Sequence edits to a nanobody against a Chitinophaga thioredoxin domain-containing protein

The target was a thioredoxin domain-containing protein from Chitinophaga.

Target sequence: MRLHTVLLGCGLLLSSVTMAQSVKGQLKGKIEMKQLTSDSAFAWFYTGVNRYDANTNMVNYIKTNKDKIQLVALVNTTDDASKKLLPAFYKVMILASVPEESIHLYGADNSGNTGNAVADGYKVKRVPVILVMRDGKEEGRISGSPKQTVEDDLAQIIMKMNNKKD

Starting nanobody, numbered sequentially along the chain: QVQLAESGGGLVQPGGSLRLSCSASGGWFYAYTMGWYRQAPGKQRELVASIGGLLDGSTNYADSVKGRFTISRDNVEKRVYLEMNNLKPEDTAVYYCNAKFGRSDYWGQGTQVTVSS

Predicted structure:
């Protein structure tokens, strides 16, 4: 007999790859860049990217090391700290030519819930956060706001990462 | 790092039309402000048209081409187009594709457009 198997677990798997859901400018789940660049509710993102002036030396250092790392960002798209950090982060990623597939962006609600199992696997108590990952292991993070600039903090994390193996 | 390649230039009679195409390679295409510039012999390179990146999408045209030329982009195929209508002899130039983001500035090799009887 054919199983109408309700191993329509395929349906559940499809929902796990669904783009972030948007409610009043808050994206929850895995965020795809087109969601931030195709909706005026997110004008703060592309305006912020355009306005940010990144330090060229730090950007060049990140560029030289871009193939060693993955970047994970968890944000609340209605939160002021996230609205400041995320555009600066993406300006640096674009200028450093970091491959888009190396960058993973997730949205959280005001309770910090992402509704995404991959994002929940990171030990993140508060958003925004940017994690620098190598081979599945966290090398460092920016929590809330950078100590210096996004590009300075990222470069420092990568320098420390590189020195561990030497 | 973006590489740009133009095509669609050629010889056309006054009043004719051409469509220039620029293909881009490299990531983040949709973030770049794309433009067409032209340079006639003995002249400085000048902006013809530009179209903003991200959601900016704003277009800008040189006064000499307004109403005759249209810039557009396809972010999926990573292409920029210049539709040139009602061409005049003074439109004769080498046309260059350009991509700008922050301090980054990339150029194609150019394509010749000649408007002559």
């Amino acid at each position: 007999m054919r199983l109408h198997t309700v191993l329509l677990g395929c349906g559940l798997l499809l929902s796990s790859v669904t783009m972030a859901q948007s409610v009043k400018g808050q994206l929850k789940g895995k965020i795809e860049m087109k969601q931030l660049t195709s909706d005026s509710a997110f004008a703060w993102f592309y305006t912020g990217v355009n306005r940010y002036d990144a330090n060229t030396n730090m950007v060049n250092y990140i560029k030289t090391n871009k193939d060693k790392i993955q970047l994970v960002a968890l944000v609340n798209t209605t939160d002021d700290a996230s609205k400041k950090l995320l555009p600066a982060f993406y300006k640096v990623m674009i200028l450093a030519s970091v491959p888009e597939e190396s960058i993973h962006l997730y949205g959280a609600d005001n309770s910090g819930n992402t509704g995404n199992a991959v994002a929940d696997g990171y030990k993140v108590k508060r958003v925004p956060v940017i994690l620098v990952m190598r081979d599945g292991k966290e090398e460092g993070r920016i929590s809330g706001s950078p100590k210096q600039t996004v590009e300075d903090d990222l470069a420092q994390i990568i320098m420390k990462m590189n020195n561990k193996k030497d | 790092q973006v590489q740009l390649a133009e095509s669609g230039g050629g010889l056309v009679q006054p009043g004719g039309s051409l469509r220039l195409s620029c293909s881009a390679s490299g990531g983040w295409f949709y973030a770049y402000t794309m433009g067409w510039y032209r340079q006639a012999p003995g002249k400085q390179r000048e902006l013809v048209a530009s179209i903003g990146g991200l959601l900016d999408g704003s277009t800008n045209y040189a006064d000499s081409v307004k109403g005759r030329f249209t810039i557009s982009r396809d972010n999926v195929e990573k292409r920029v187009y210049l539709e040139m209508n009602n061409l005049k002899p003074e439109d004769t130039a080498v046309y260059y594709c350009n991509a700008k983001f922050g301090r980054s500035d990339y150029w194609g090799q150019g394509t010749q457009v000649t408007v002559s009887s």

Every structure and every effect on binding reported here came from computation, and none was measured experimentally.

1. The first design combined W28F in CDR1, L54M in CDR2 and R103I in CDR3, and predicted binding was greatly reduced relative to the starting nanobody. No reliable pose emerged. Isoleucine could not reproduce the salt bridge and hydrogen bond that Arg103 had made with target Asp53 and Thr56, although the loss could not be assigned to any one edit.

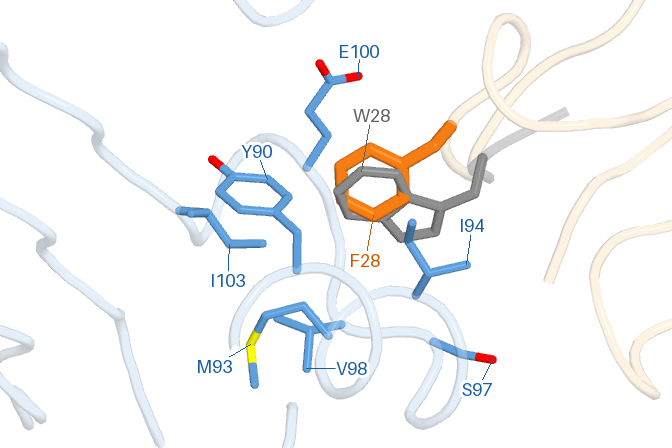
W28F near target Tyr90, Ile94 and Val98, with the old side chain in gray, the new one in orange and target residues in blue. Each close-up shows one of several predicted models, with close polar atoms joined by dashes; the discussion ignores those that don't recur across predictions.

2. W28F alone reduced predicted binding. The binder's Trp28 had lain against target Tyr90, Ile94, Glu100 and Ile103 and hydrogen-bonded to the Val98 backbone. Phenylalanine kept that packing, adding target Met93 and a backbone hydrogen bond to Glu100, but it lacks the indole NH. The missing Val98 bond, along with lost packing between binder Tyr30 and Glu100, may have outweighed the gains.

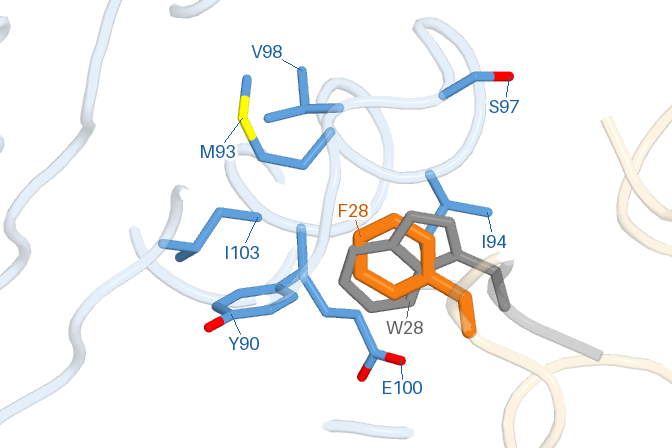
W28F among target Tyr90, Met93, Ile94, Val98 and Glu100.

3. With Y30R in CDR1 of the starting nanobody, the modelled interface deteriorated sharply. Tyr30 had rested against target Met33 and Glu100, hydrogen-bonding to the latter. Arginine might have been expected to pair with that glutamate, but the binder could not be placed with confidence, so the contacts offered no explanation.

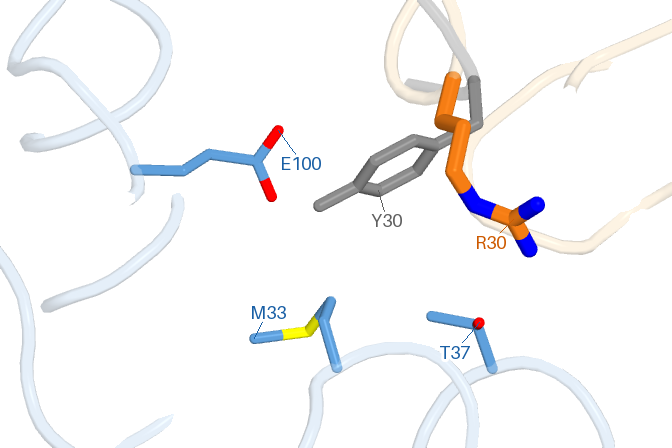
Y30R overlaid on the earlier pose, beside target Met33, Thr37 and Glu100.

4. Y30H, L54I and R103Y together greatly reduced predicted binding and left the pose uncertain. They shortened the residue facing target Glu100, altered the branching against target Tyr46 and Val49, and removed the charge paired with target Asp53. These effects could not be separated, and the starting nanobody remained the best design so far.

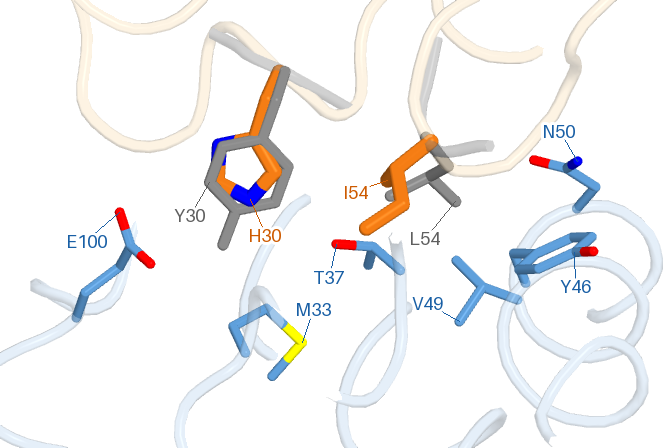
L54I and Y30H overlaid on the earlier pose, with target Met33, Tyr46, Val49 and Glu100.

5. G102D, in CDR3, improved predicted binding. Glycine had only grazed target Lys91, whereas aspartate formed a salt bridge with it and packed against both Lys91 and Leu95. The binder's Arg103 also gained a hydrogen bond to the backbone of target Ala54. Giving the lysine an acidic partner probably accounted for the benefit, and the edit was carried forward.

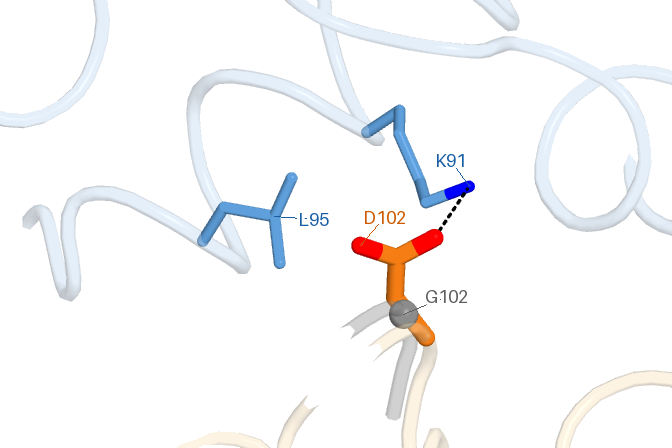
G102D beside target Lys91 and Leu95.

6. When W28F was made on the Asp102 background, predicted binding was greatly reduced. Phe28 contacted target Met93, Ile94, Glu100 and Ile103, but lacked tryptophan's contact with Tyr90 and its bond to Val98. Binder Tyr30 again lost its packing against Glu100, suggesting that the smaller ring also unsettled its neighbour.

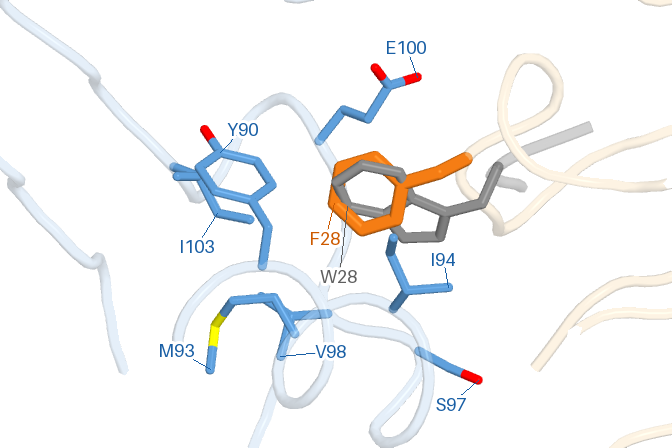
W28F with target Tyr90, Met93, Ile94, Glu100 and Ile103.

7. Y30I caused the modelled interface to deteriorate. Isoleucine merely brushed target Thr37, giving up tyrosine's contacts with Met33 and Glu100, probably because it is shorter and has no polar tip. Further away, binder Arg103 lost its hydrogen bonds to target Ala54 and Thr56.

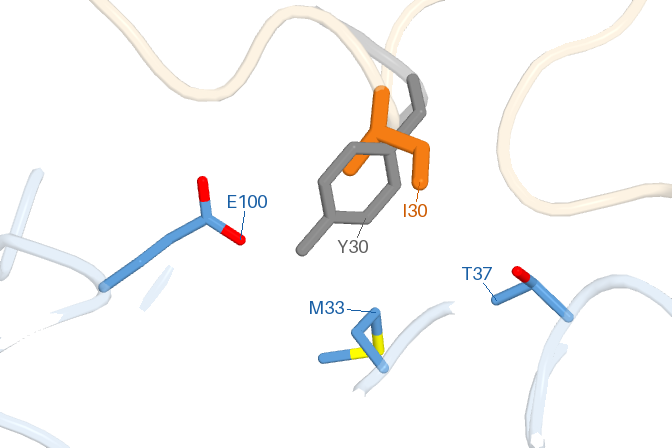
Y30I near target Met33, Thr37 and Glu100.

8. After W28N, predicted binding fell far below that of the best design so far. No dependable pose was obtained, but a small polar amide would plausibly be a poor cover for the largely hydrophobic patch formed by target Tyr90, Ile94 and Ile103.

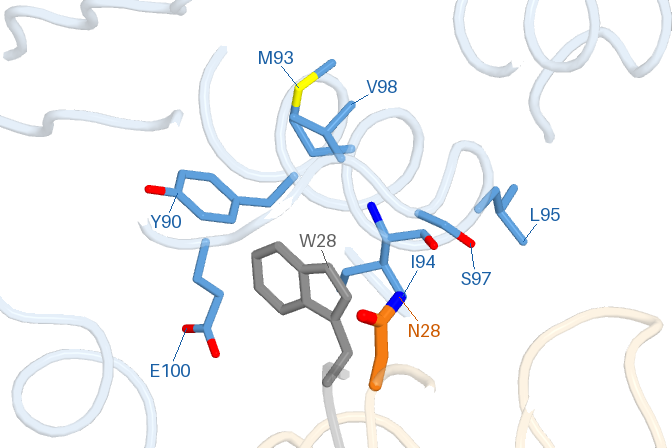
W28N overlaid on the earlier pose, near target Tyr90, Ile94 and Val98.

9. The ninth design combined W28F, Y30R and the CDR2 edit G57D, and the modelled interface improved. In a shifted pose, Phe28 kept all four of tryptophan's packing partners, while Arg30 lay against target Met33 and formed a salt bridge with Glu100. The binder's framework Lys78 gained a salt bridge to target Glu101. Binder Leu54 and Leu55 lost contact with target Tyr46, and Leu55 reached Val49. Asp57 made no lasting target contact.

W28F and Y30R had each been unfavourable alone, although Y30R had not been tried alone with Asp102 present. The shift may have allowed two salt bridges to repay the lost tryptophan hydrogen bond, but no single edit could be credited. All three were carried forward.

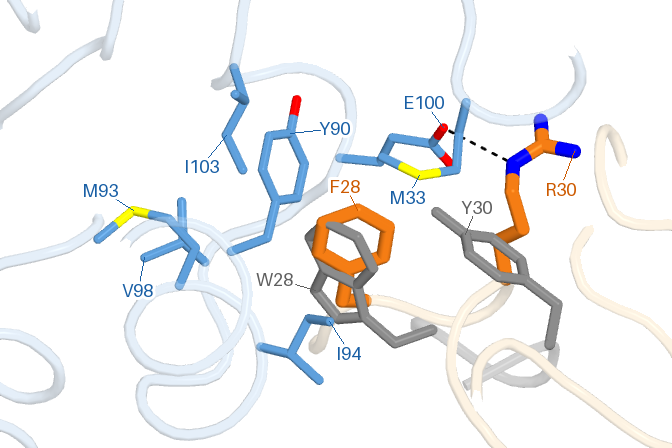
W28F and Y30R with target Met33, Tyr90, Ile94, Glu100 and Ile103.

10. S104R, in CDR3, reduced predicted binding. Arginine packed against target Leu95, which serine had scarcely reached, but it brought a positive charge close to target Lys63. The adjacent binder Arg103 also lost its salt bridge to target Asp53. These electrostatic costs probably exceeded the value of the added packing.

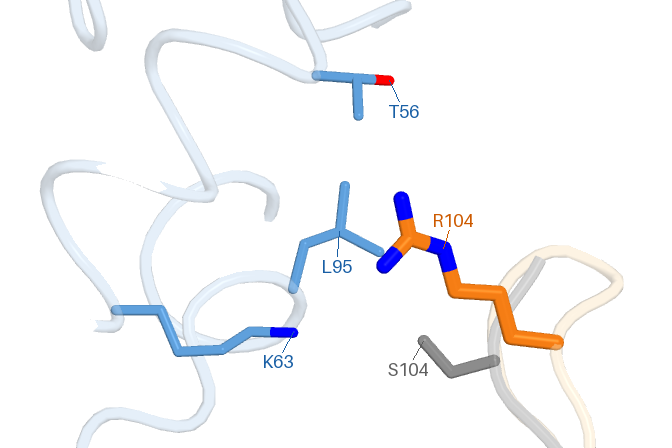
S104R near target Thr56, Lys63 and Leu95.

11. With S104L, predicted binding was improved. Leucine turned serine's marginal contact with target Leu95 into hydrophobic packing, with no other contacts changing. It apparently supplied the same contact as arginine without the charge. This became the best design so far.

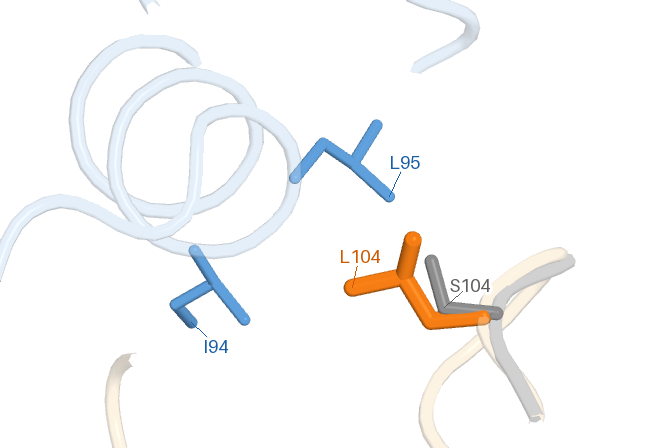
S104L beside target Ile94 and Leu95.

12. L104F made the modelled interface deteriorate markedly. Phenylalanine still met target Leu95, but binder Phe101 lost target Val49, and binder Arg103 lost both its Ala54 hydrogen bond and its packing against Leu95. The bulkier, more rigid ring may have displaced the rest of CDR3.

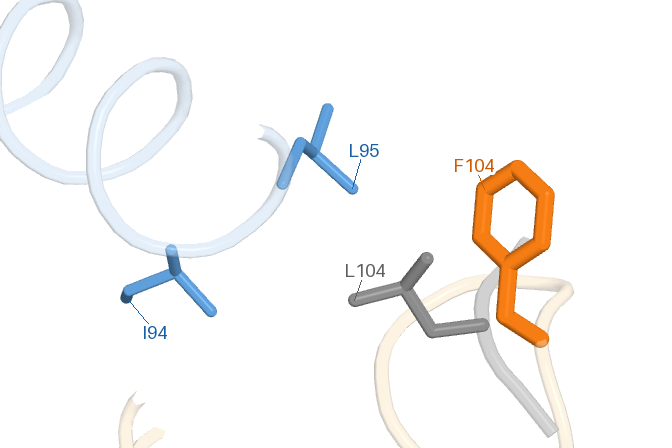
L104F beside target Ile94 and Leu95.

13. F101V, also in CDR3, greatly reduced predicted binding. Phe101 had spanned target Val49, Lys91, Ile94 and Leu95, whereas valine only skimmed Ile94. Binder Asp102 lost its packing and salt bridge with Lys91 as well, suggesting that the ring both covered this helical surface and positioned the next residue.

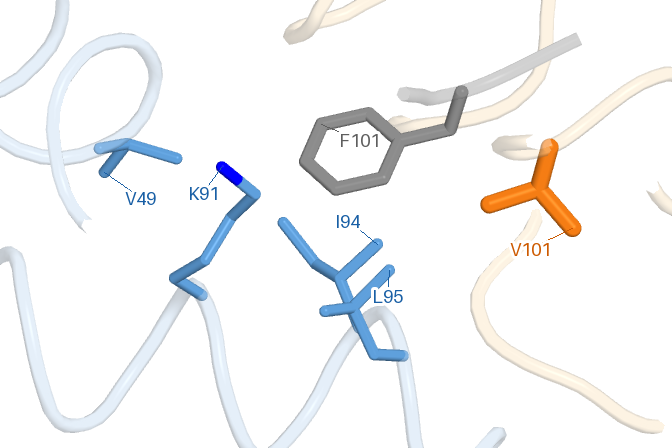
F101V among target Val49, Lys91, Ile94 and Leu95.

14. With F101E, the modelled interface deteriorated severely. Glutamate retained only target Ile94 of the ring's four partners and formed no salt bridge with Lys91. The bridges from binder Asp102 and Arg103 to target Lys91 and Asp53 both disappeared. A carboxylate seemed ill suited to this mostly nonpolar site, despite the nearby lysine.

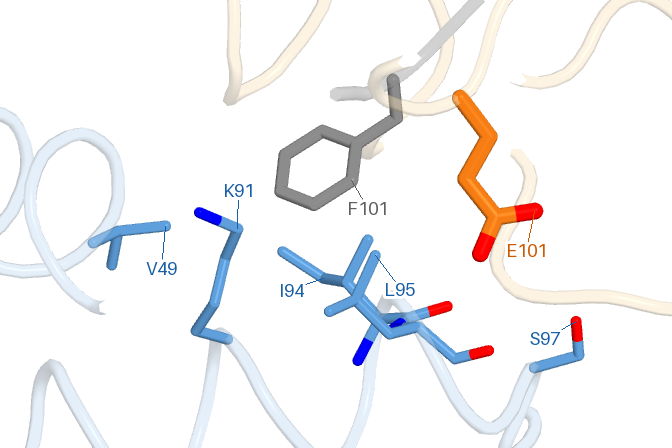
F101E among target Val49, Lys91, Ile94 and Leu95.

15. R30Y, together with G53A and L55Y in CDR2, reduced predicted binding. The pose shifted, with Ala53 meeting target Tyr46 and Tyr55 making hydrogen bonds to the target backbone between Leu36 and Ser40. However, the salt bridges to target Glu100 and Glu101 were lost, as was packing by binder Ala31 and Leu54 against target Ile94 and Val49. The new contacts apparently did not compensate, though the share of each edit was unknown.

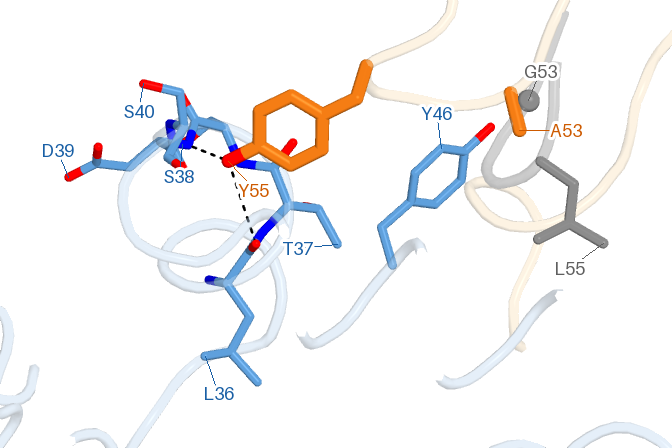
L55Y and G53A, with the old binder overlaid on the new pose, near target Leu36 to Ser40 and Tyr46.

16. G27R in CDR1 was combined with D102G and Y106V in CDR3, and predicted binding was greatly reduced. Gly27 had lightly touched target Ser97 to Glu100, and Tyr106 had just reached Ser97. Reverting Asp102 removed the partner of target Lys91, a likely cost, but without a trustworthy pose the roles of the other edits remained unexplained.

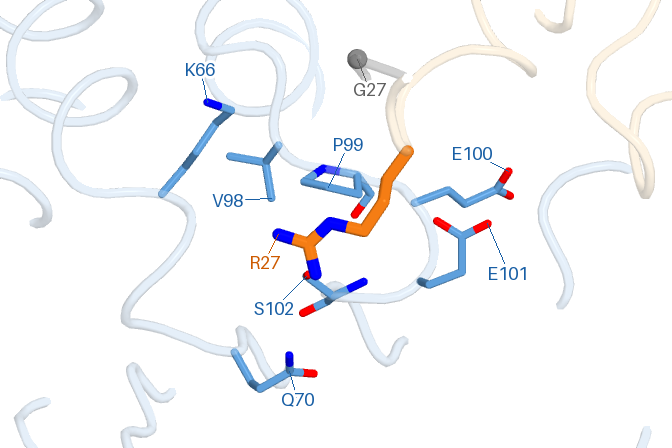
G27R overlaid on the earlier pose, near target Val98, Pro99, Glu100 and Glu101.

The best design overall was the eleventh, which carried W28F, Y30R, G57D, G102D and S104L. Its predicted binding was greatly improved over the start, and its interface was modelled with confidence.

Final sequence: QVQLAESGGGLVQPGGSLRLSCSASGGFFRAYTMGWYRQAPGKQRELVASIGGLLDDSTNYADSVKGRFTISRDNVEKRVYLEMNNLKPEDTAVYYCNAKFDRLDYWGQGTQVTVSS

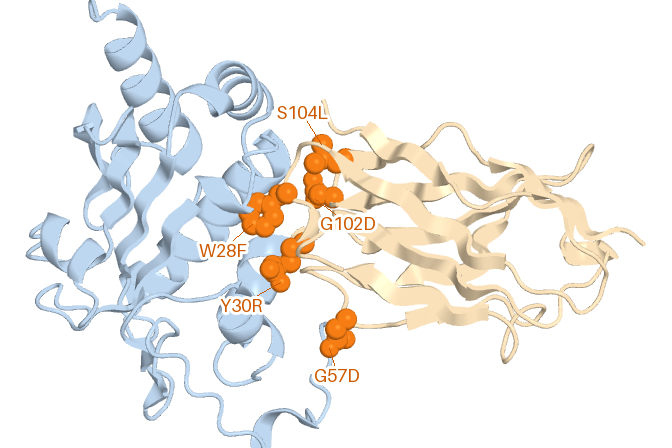
The final complex, with the target in pale blue, the binder in pale orange and side chains that differ from the start as orange spheres.

The predictions favoured a binder that covered the hydrophobic surface around target Ile94 and Leu95. Binder position 101 called for a large nonpolar ring, and position 28 for an aromatic residue against target Tyr90, Ile94 and Ile103. Tryptophan was preferred there in the original pose, and phenylalanine succeeded only alongside Arg30 and Asp57. Leucine suited position 104, while binder Ala31 met target Ile94, and Leu54 and Leu55 covered the region around target Tyr46 and Val49.

Around this core, the predictions favoured complementary charges: binder Asp102 with target Lys91, Arg103 with target Asp53 and, in the shifted pose, Arg30 and Lys78 with target Glu100 and Glu101. They disfavoured a small polar residue at binder position 28, isoleucine at 30, a small or acidic residue at 101, a positive charge or bulky ring at 104, and new contacts gained at the expense of established salt bridges.